# A nanobody against a thioredoxin family protein from Mesonia

The target was a thioredoxin family protein from Mesonia, with this sequence: MRLVDIKQKIDKGQPLLFYFSGKQCSVCHSLKPKIRAAVTENFPKMEFLEIAAEMHPEIAAHFQVFQVPCLLVFLNQKEYIRKGGNVSVHVFINEVKRLYTLYEQMKSD

The starting binder was a nanobody (VHH), with this sequence: QVQLQESGGGLVQAGGSLRLSCAASGYTFSTYSSAWYRQAPGKEREFVAAISSGGSTYYADSVKGRFTISRDNAKNTVYLQMNSLKPEDTAVYYCAAWRYWTSSSDPYWGQGTQVTVSS

In silico complex, binder last:
């Protein structure tokens, strides 16, 4: 996946979660299935995209992602949430839920 | 630990050229990804160009075709060749170096070098 493809997905305006991971990141491995499951359960319109940061330095550099795991949430073409390091799944999901609810209210005219 | 020092900034007229250098010390630089960022007064820091440890290069749309990033692993140095400079390129330019497979999360940053492009 190229940076231009990522930008095109953002431009569509649908909810996106970018999950930046690393090959040797054990925390990334254990956290990923928990985040993916929670997104599927709570945010059906949100696309989950994993980005292997060391394999895509152009994407990571563009978004200034220097550590993994790093979670970026985009709504209506704009980054609203950036979490890195030790991520509490419940706290993260609650933050996303508030913004996602507002997104859905505005979208459903 | 990697220490980074930028050099080569200065004042230049529009249409001119500058070459920035980012010298690294203290570690095996060849395993790091590197990038240049810039920050103009009152604006957010923005991505300019990146080069992977394997030498692949990537550019922001605003500089593509005008700027070239390169690396010399024997000298532990990353370069940014800036041609056809515009007043909009005026900023402090920072180099960064990082990799992801350690628990250390801090990127290494240089202190920045000022580039000023006058009309």
């Amino acid at each position: 996946m190229r940076l231009v493809d990522i930008k095109q997905k953002i431009d569509k305006g649908q909810p996106l979660l970018f999950y930046f991971s690393g090959k040797q990141c054990s925390v990334c491995h254990s956290l990923k299935p928990k985040i993916r499951a929670a997104v599927t359960e709570n945010f059906p319109k949100m696309e989950f995209l994993e980005i292997a940061a060391e394999m895509h330095p152009e994407i990571a550099a563009h978004f200034q992602v220097f550590q993994v795991p790093c979670l970026l949430v985009f709504l209506n073409q704009k980054e609203y949430i950036r979490k890195g390091g030790n991520v509490s799944v419940h706290v993260f999901i609650n933050e996303v839920k508030r913004l996602y609810t507002l997104y859905e209210q505005m979208k459903s005219d | 630990q990697v220490q980074l020092q930028e050099s080569g900034g200065g004042l230049v007229q529009a249409g001119g050229s500058l070459r920035l250098s980012c010298a690294a010390s203290g570690y095996t630089f060849s395993t790091y990804s590197s990038a240049w960022y810039r920050q103009a007064p009152g604006k957010e820091r923005e991505f300019v160009a990146a080069i992977s440890s394997g030498g692949s290069t990537y550019y922001a749309d605003s500089v593509k075709g005008r700027f070239t990033i390169s690396r010399d692993n024997a000298k532990n140095t990353v370069y940014l060749q800036m041609n056809s400079l515009k007043p909009e390129d005026t900023a402090v330019y920072y180099c960064a170096a990082w990799r992801y497979w350690t628990s250390s999360s801090d990127p290494y940053w240089g202190q920045g070098t000022q580039v000023t492009v006058s009309s």

The site on the target combined helices and loops. The helices supplied Lys7, Val27, Pro57, Glu58 and Ala60 to His62, while the loops supplied Gly22 to Cys25, Ala53, Glu54 and Gln64 to Pro69. Residues are numbered sequentially along each chain, without an antibody numbering scheme.

All structures and outcomes here were computed rather than measured, so every effect on binding should be read as a prediction. Each mutant was made from, and compared with, the best design so far.

## 1. p.Tyr58Lys

The mutation p.Tyr58Lys, in the binder's second complementarity-determining region (CDR2), made predicted binding weaker. It exchanged an aromatic ring for a flexible, positively charged chain. Neither the starting design nor the mutant could be placed reliably on the target, so no contact explained the decline.

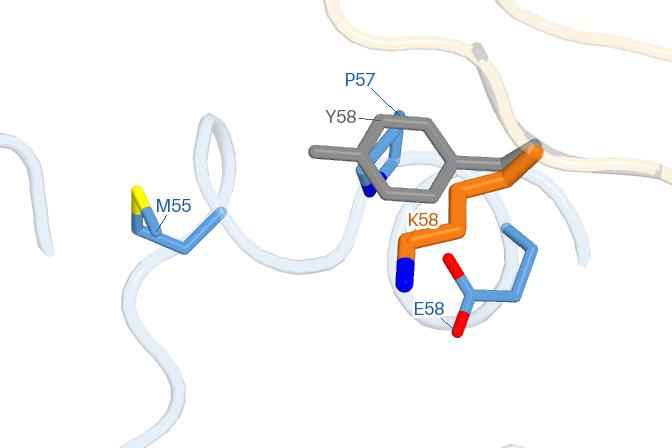
The p.Tyr58Lys mutation, with the old binder laid onto the new pose, the old side chain in gray, the new one in orange, and target Met55, Pro57 and Glu58 in blue. Throughout, dashed lines are the polar contacts of just the one model drawn; some don't hold up in repeat predictions, and the text doesn't count them.

## 2. p.Trp98Ser

In CDR3, p.Trp98Ser was predicted to be harmful. The binding mode remained uncertain, which left no contacts to compare. Serine is small and polar, so the loss of tryptophan's nonpolar surface may have been the cost.

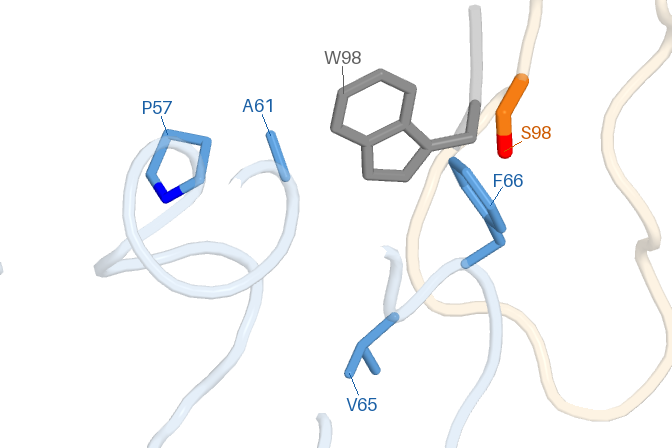
The p.Trp98Ser mutation, with target Pro57, Ala61, Val65 and Phe66.

## 3. p.Ser105Leu

Predicted affinity was about the same after p.Ser105Leu, also in CDR3. Replacing a small hydroxyl-bearing side chain with a larger hydrophobic one still gave no dependable model of the complex. The starting sequence remained the best design so far.

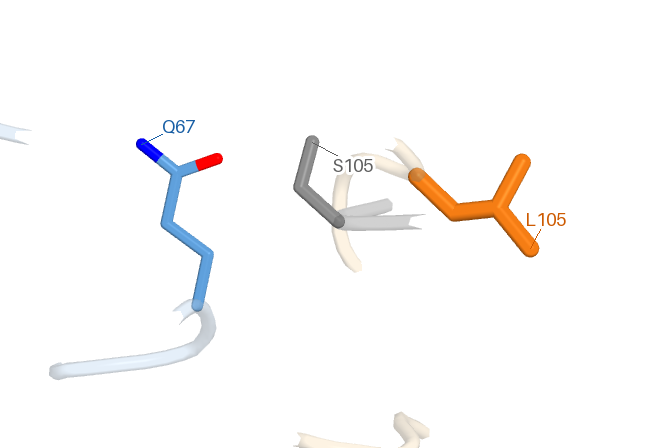
The p.Ser105Leu mutation, with target Gln67.

## 4. p.Pro107Ala

With p.Pro107Ala, near the end of CDR3, predicted binding was far stronger, and the mutation was carried forward. The nanobody, previously without a clear position, now adopted a well-defined pose in which its Ala107 lay against target Phe66.

Proline restricts the backbone and has no amide hydrogen to donate. Removing it may have let CDR3 take a shape suited to the site, while alanine's methyl group offered a nonpolar partner for the target's ring.

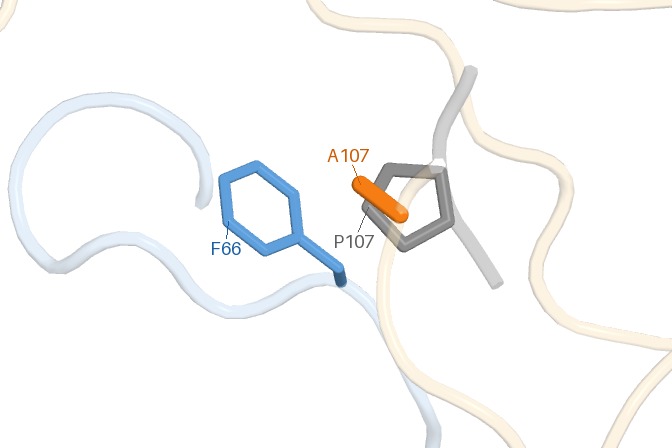
The p.Pro107Ala mutation, with target Phe66.

## 5. p.Asp106Ser

The neighboring mutation p.Asp106Ser was predicted to be harmless, but brought no gain and was not kept. Binder Asp106 had only grazed target Gln67, and serine made similarly slight contact with target Phe66. The negative charge at this peripheral position appeared dispensable.

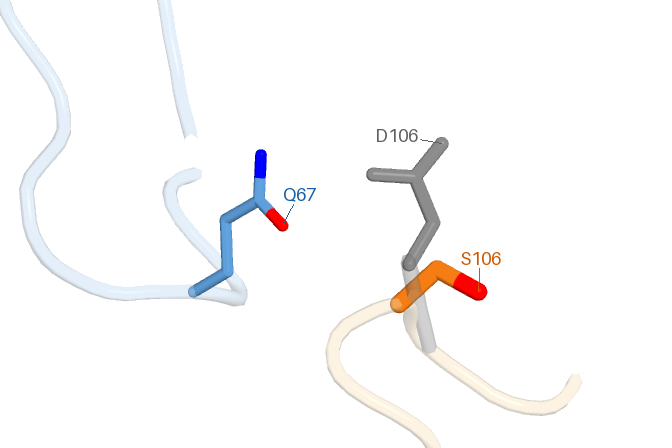
The p.Asp106Ser mutation, with target Gln67.

## 6. p.Tyr58Asn

The CDR2 mutant p.Tyr58Asn was expected to be a weaker binder. Tyrosine had rested against target Pro57 and Glu58, whereas asparagine reached only Glu58. Aromatic rings often stack well on proline. Since lysine had also lowered predicted affinity, in the starting design, this position probably benefited from a broad ring that neither polar replacement could supply.

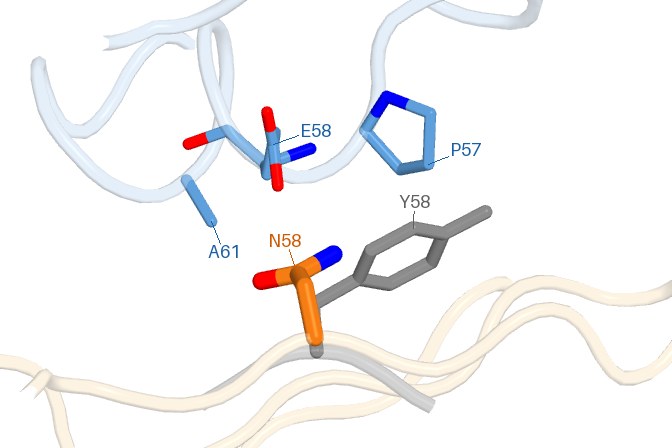
The p.Tyr58Asn mutation, with target Pro57, Glu58 and Ala61.

## 7. p.Trp98Val

The CDR3 mutation p.Trp98Val left predicted binding essentially unchanged and was not adopted. Valine, although much smaller, preserved tryptophan's contact with target Phe66, suggesting that a modest nonpolar group was enough.

Elsewhere, binder Asp61 gained a salt bridge to target Lys7, and binder Trp101 gained a main-chain hydrogen bond with the backbone of target Gln24. Binder Tyr100 exchanged contact with target Gln67 for contact with Ala60. Together these shifts brought no net predicted benefit.

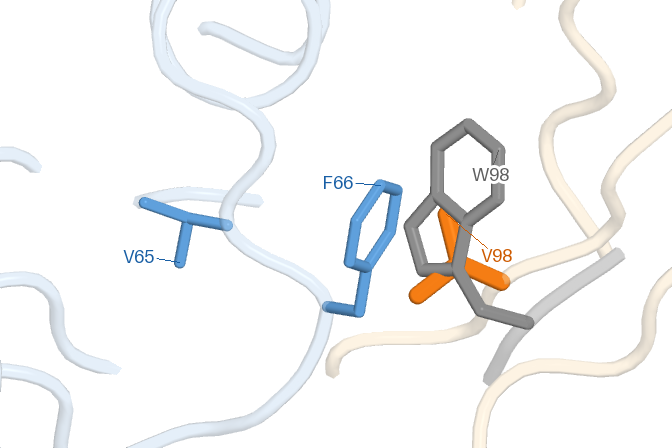
The p.Trp98Val mutation, with target Val65 and Phe66.

## 8. p.Trp98Phe

Predicted affinity was far lower with p.Trp98Phe. Whereas binder Trp98 had leaned on target Phe66, the mutant could no longer be positioned with confidence. The contacts did not explain why phenylalanine fared so poorly when both the larger tryptophan and the smaller valine were accommodated. An exchange between aromatic residues need not be conservative.

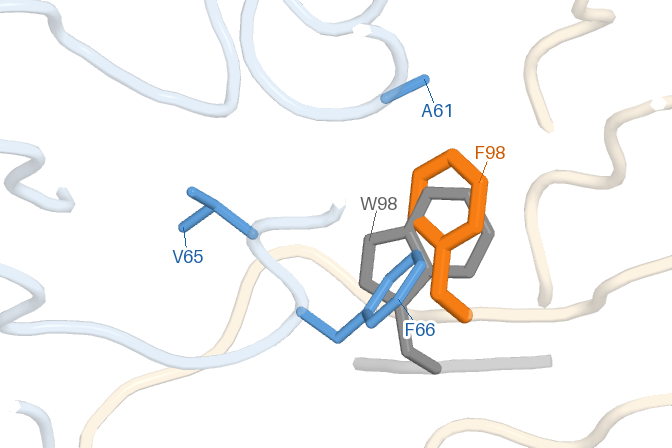
The p.Trp98Phe mutation, with target Ala61, Val65 and Phe66.

## 9. p.Tyr100Gln

By the score, the CDR3 mutant p.Tyr100Gln was about level with the best design so far. Binder Tyr100 had touched target Ala53, Glu54 and Val65 through Val68, and had formed a hydrogen bond to the Val65 backbone. Glutamine held no consistent contact with the target.

Meanwhile, binder Trp101 came against target Ala53 and Pro57, and binder Asp61 formed a salt bridge with target Lys7. These gains may have offset some of the loss. Tyrosine was retained.

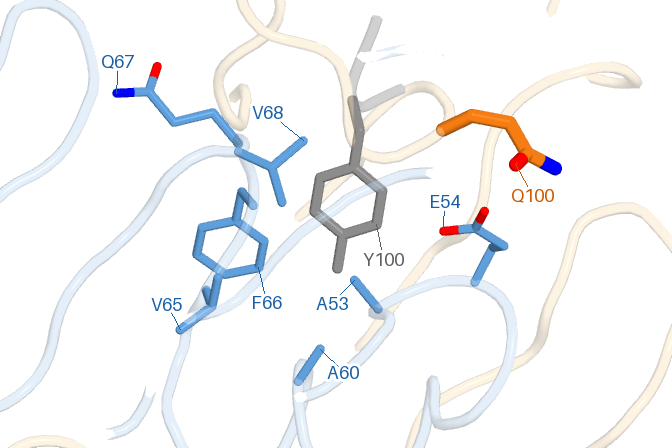
The p.Tyr100Gln mutation, with target Ala53, Glu54, Ala60 and Val65 through Val68.

## 10. p.Tyr100Ala

Shortening the same side chain through p.Tyr100Ala was also predicted to be harmless, and the best design so far did not change. Alanine gave up tyrosine's packing and its hydrogen bond to target Val65, this time with no evident compensation. The simplest inference from both mutants was that the ring added little net predicted affinity, despite its extensive contacts.

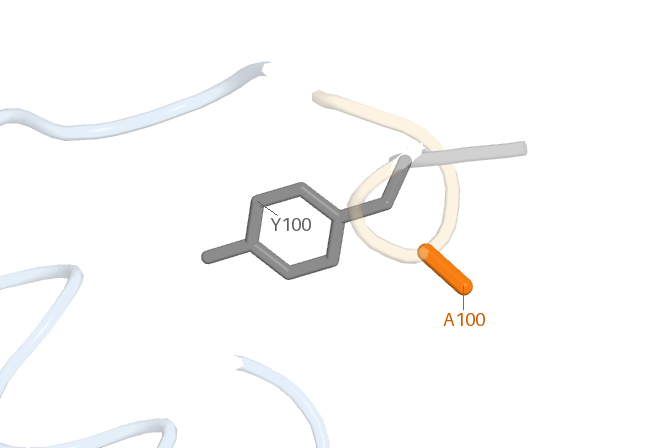
The p.Tyr100Ala mutation, with the old binder laid onto the new pose and no target residue near enough to draw.

## 11. p.Asp106Tyr

The CDR3 mutant p.Asp106Tyr was inferior by the score. Aspartate had brushed target Gln67, and the much larger tyrosine managed only glancing contact with target Phe66 and Gln67. Because serine had been tolerated, loss of charge was an unlikely cause. More plausibly, the ring added bulk without finding a surface to settle on.

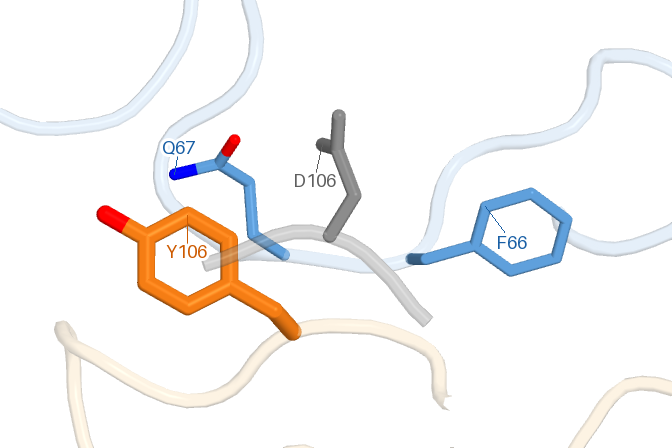
The p.Asp106Tyr mutation, with target Phe66 and Gln67.

## 12. p.Asp106Glu

No appreciable change in predicted affinity followed p.Asp106Glu. Glutamate kept the charge and added a methylene group, but like aspartate it merely skimmed target Gln67. The position seemed to accept small or flexible polar side chains about equally, and aspartate stayed.

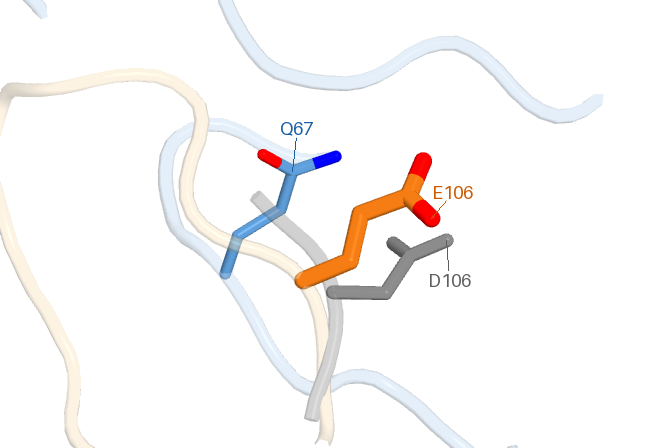
The p.Asp106Glu mutation, with target Gln67.

## 13. p.Ala50Leu

In CDR2, p.Ala50Leu was predicted to be helpful, and it joined p.Pro107Ala in the best design so far. Alanine had scarcely reached target Ala61, whereas leucine packed against target Pro57. The longer hydrophobic side chain probably filled space beside the target helix and covered part of the nonpolar proline ring.

Binder Tyr100 lost its contacts with target Gln67 and Val68, but the earlier mutants had suggested that little depended on these.

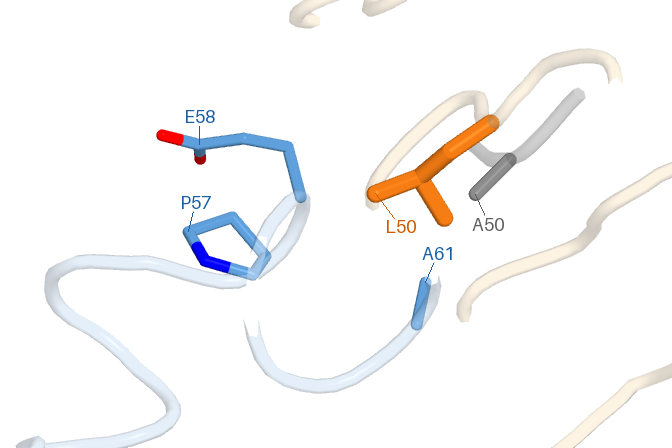
The p.Ala50Leu mutation, with target Pro57, Glu58 and Ala61.

## 14. p.Ser105Gln

The CDR3 mutant p.Ser105Gln was expected to bind about as well as the best design so far and was not kept. Serine's hydrogen bond to the backbone of target Phe66 gave way to faint contacts with Phe66 and Gln67, while binder Tyr100 regained target Gln67 and Val68. The bond may have been worth little, as is common when water can serve as an alternative partner.

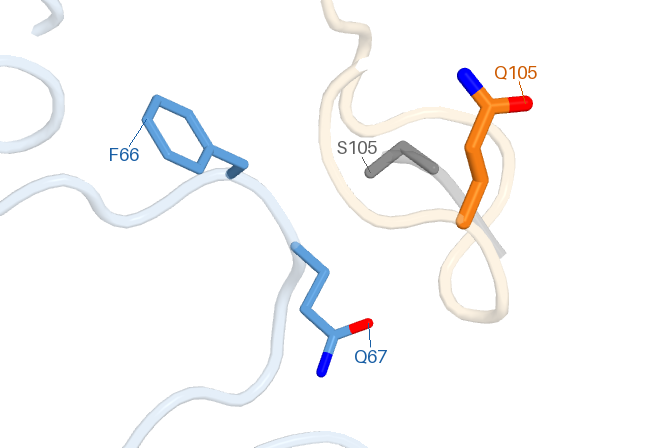
The p.Ser105Gln mutation, with target Phe66 and Gln67.

## 15. p.Ala107Leu

Predicted binding held steady with p.Ala107Leu, so alanine remained. Both side chains sat against target Phe66, and leucine's extra volume brought no advantage. This supported the inference that the large predicted gain at binder position 107 had come mainly from removing proline, with no special need for alanine.

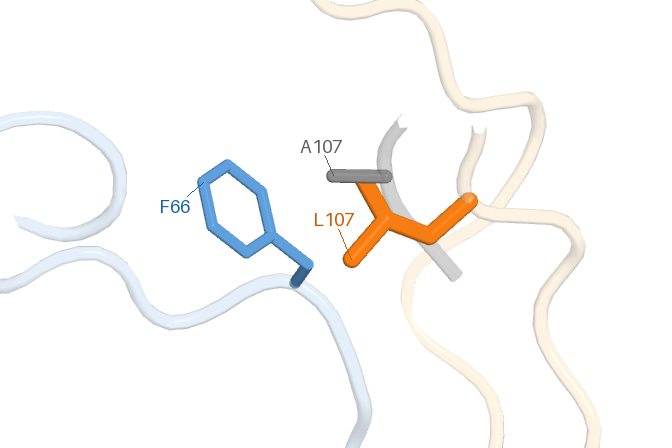
The p.Ala107Leu mutation, with target Phe66.

## 16. p.Trp98Met

Predicted affinity was higher with p.Trp98Met, and this CDR3 mutation was kept. In the design carrying Leu50, tryptophan had contacted target Ala61 and Phe66, while methionine touched only Phe66. Binder Tyr100 gained packing against target Glu54, Pro57 and Val68, and binder Tyr58 lost its contact with Pro57, which was evidently not essential.

Methionine is nonpolar, unbranched and flexible, so it may have fitted around target Phe66 more easily than a rigid ring or the short valine, while supplying hydrophobic surface that serine lacked. This inference was tentative, because the variants arose in different backgrounds and the gap between tryptophan and phenylalanine remained unexplained.

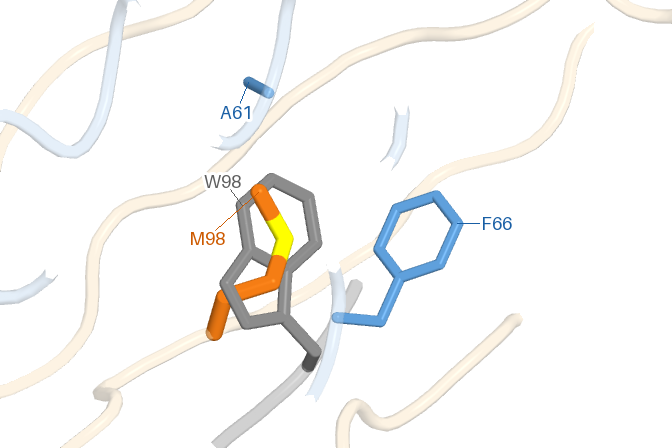
The p.Trp98Met mutation, with target Ala61 and Phe66.

## The final design

The best design overall combined p.Ala50Leu, p.Trp98Met and p.Pro107Ala: QVQLQESGGGLVQAGGSLRLSCAASGYTFSTYSSAWYRQAPGKEREFVALISSGGSTYYADSVKGRFTISRDNAKNTVYLQMNSLKPEDTAVYYCAAMRYWTSSSDAYWGQGTQVTVSS

Its predicted binding was far stronger than that of the starting design, and its interface was modeled with confidence.

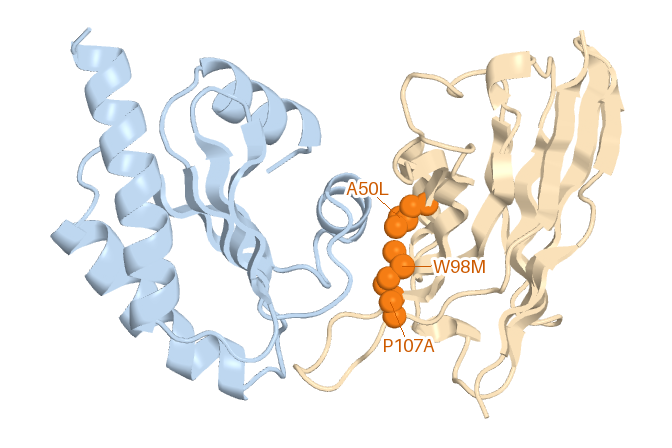
The whole final complex, with the target in pale blue, the binder in pale orange, and the side chains that differ from the start as orange spheres.

## What this target wants from a binder

The predictions favored a largely nonpolar surround for target Phe66, provided by binder Met98 and Ala107 together with framework residues Tyr37, Arg45 and Trp109. Binder Tyr37 also formed a hydrogen bond to the backbone of target Ala61, and binder Arg45 hydrogen-bonded to target Gln64.

Along the target helix, binder Leu50 covered target Pro57 and Glu58, binder Tyr58 met Glu58, and binder Phe47 lay against target Ala61 and His62. In CDR3, Trp101 paired its backbone with that of target Gln24 and Cys25, while binder Thr102 and Ser103 touched target Gln24 and Val27, respectively. The framework and binder positions 101 to 103 were never varied, so their importance was inferred from contacts alone.

Among the binder positions tested, the predictions favored alanine or leucine over proline at 107, flexible nonpolar methionine at 98, the longer hydrophobic reach of leucine at 50, and tyrosine at 58. Positions 100 and 105 tolerated every replacement tried, and 106 accepted serine or either acidic residue. Besides proline at 107, the choices predicted to be harmful were phenylalanine or serine at 98, lysine or asparagine at 58, and bulky tyrosine at 106.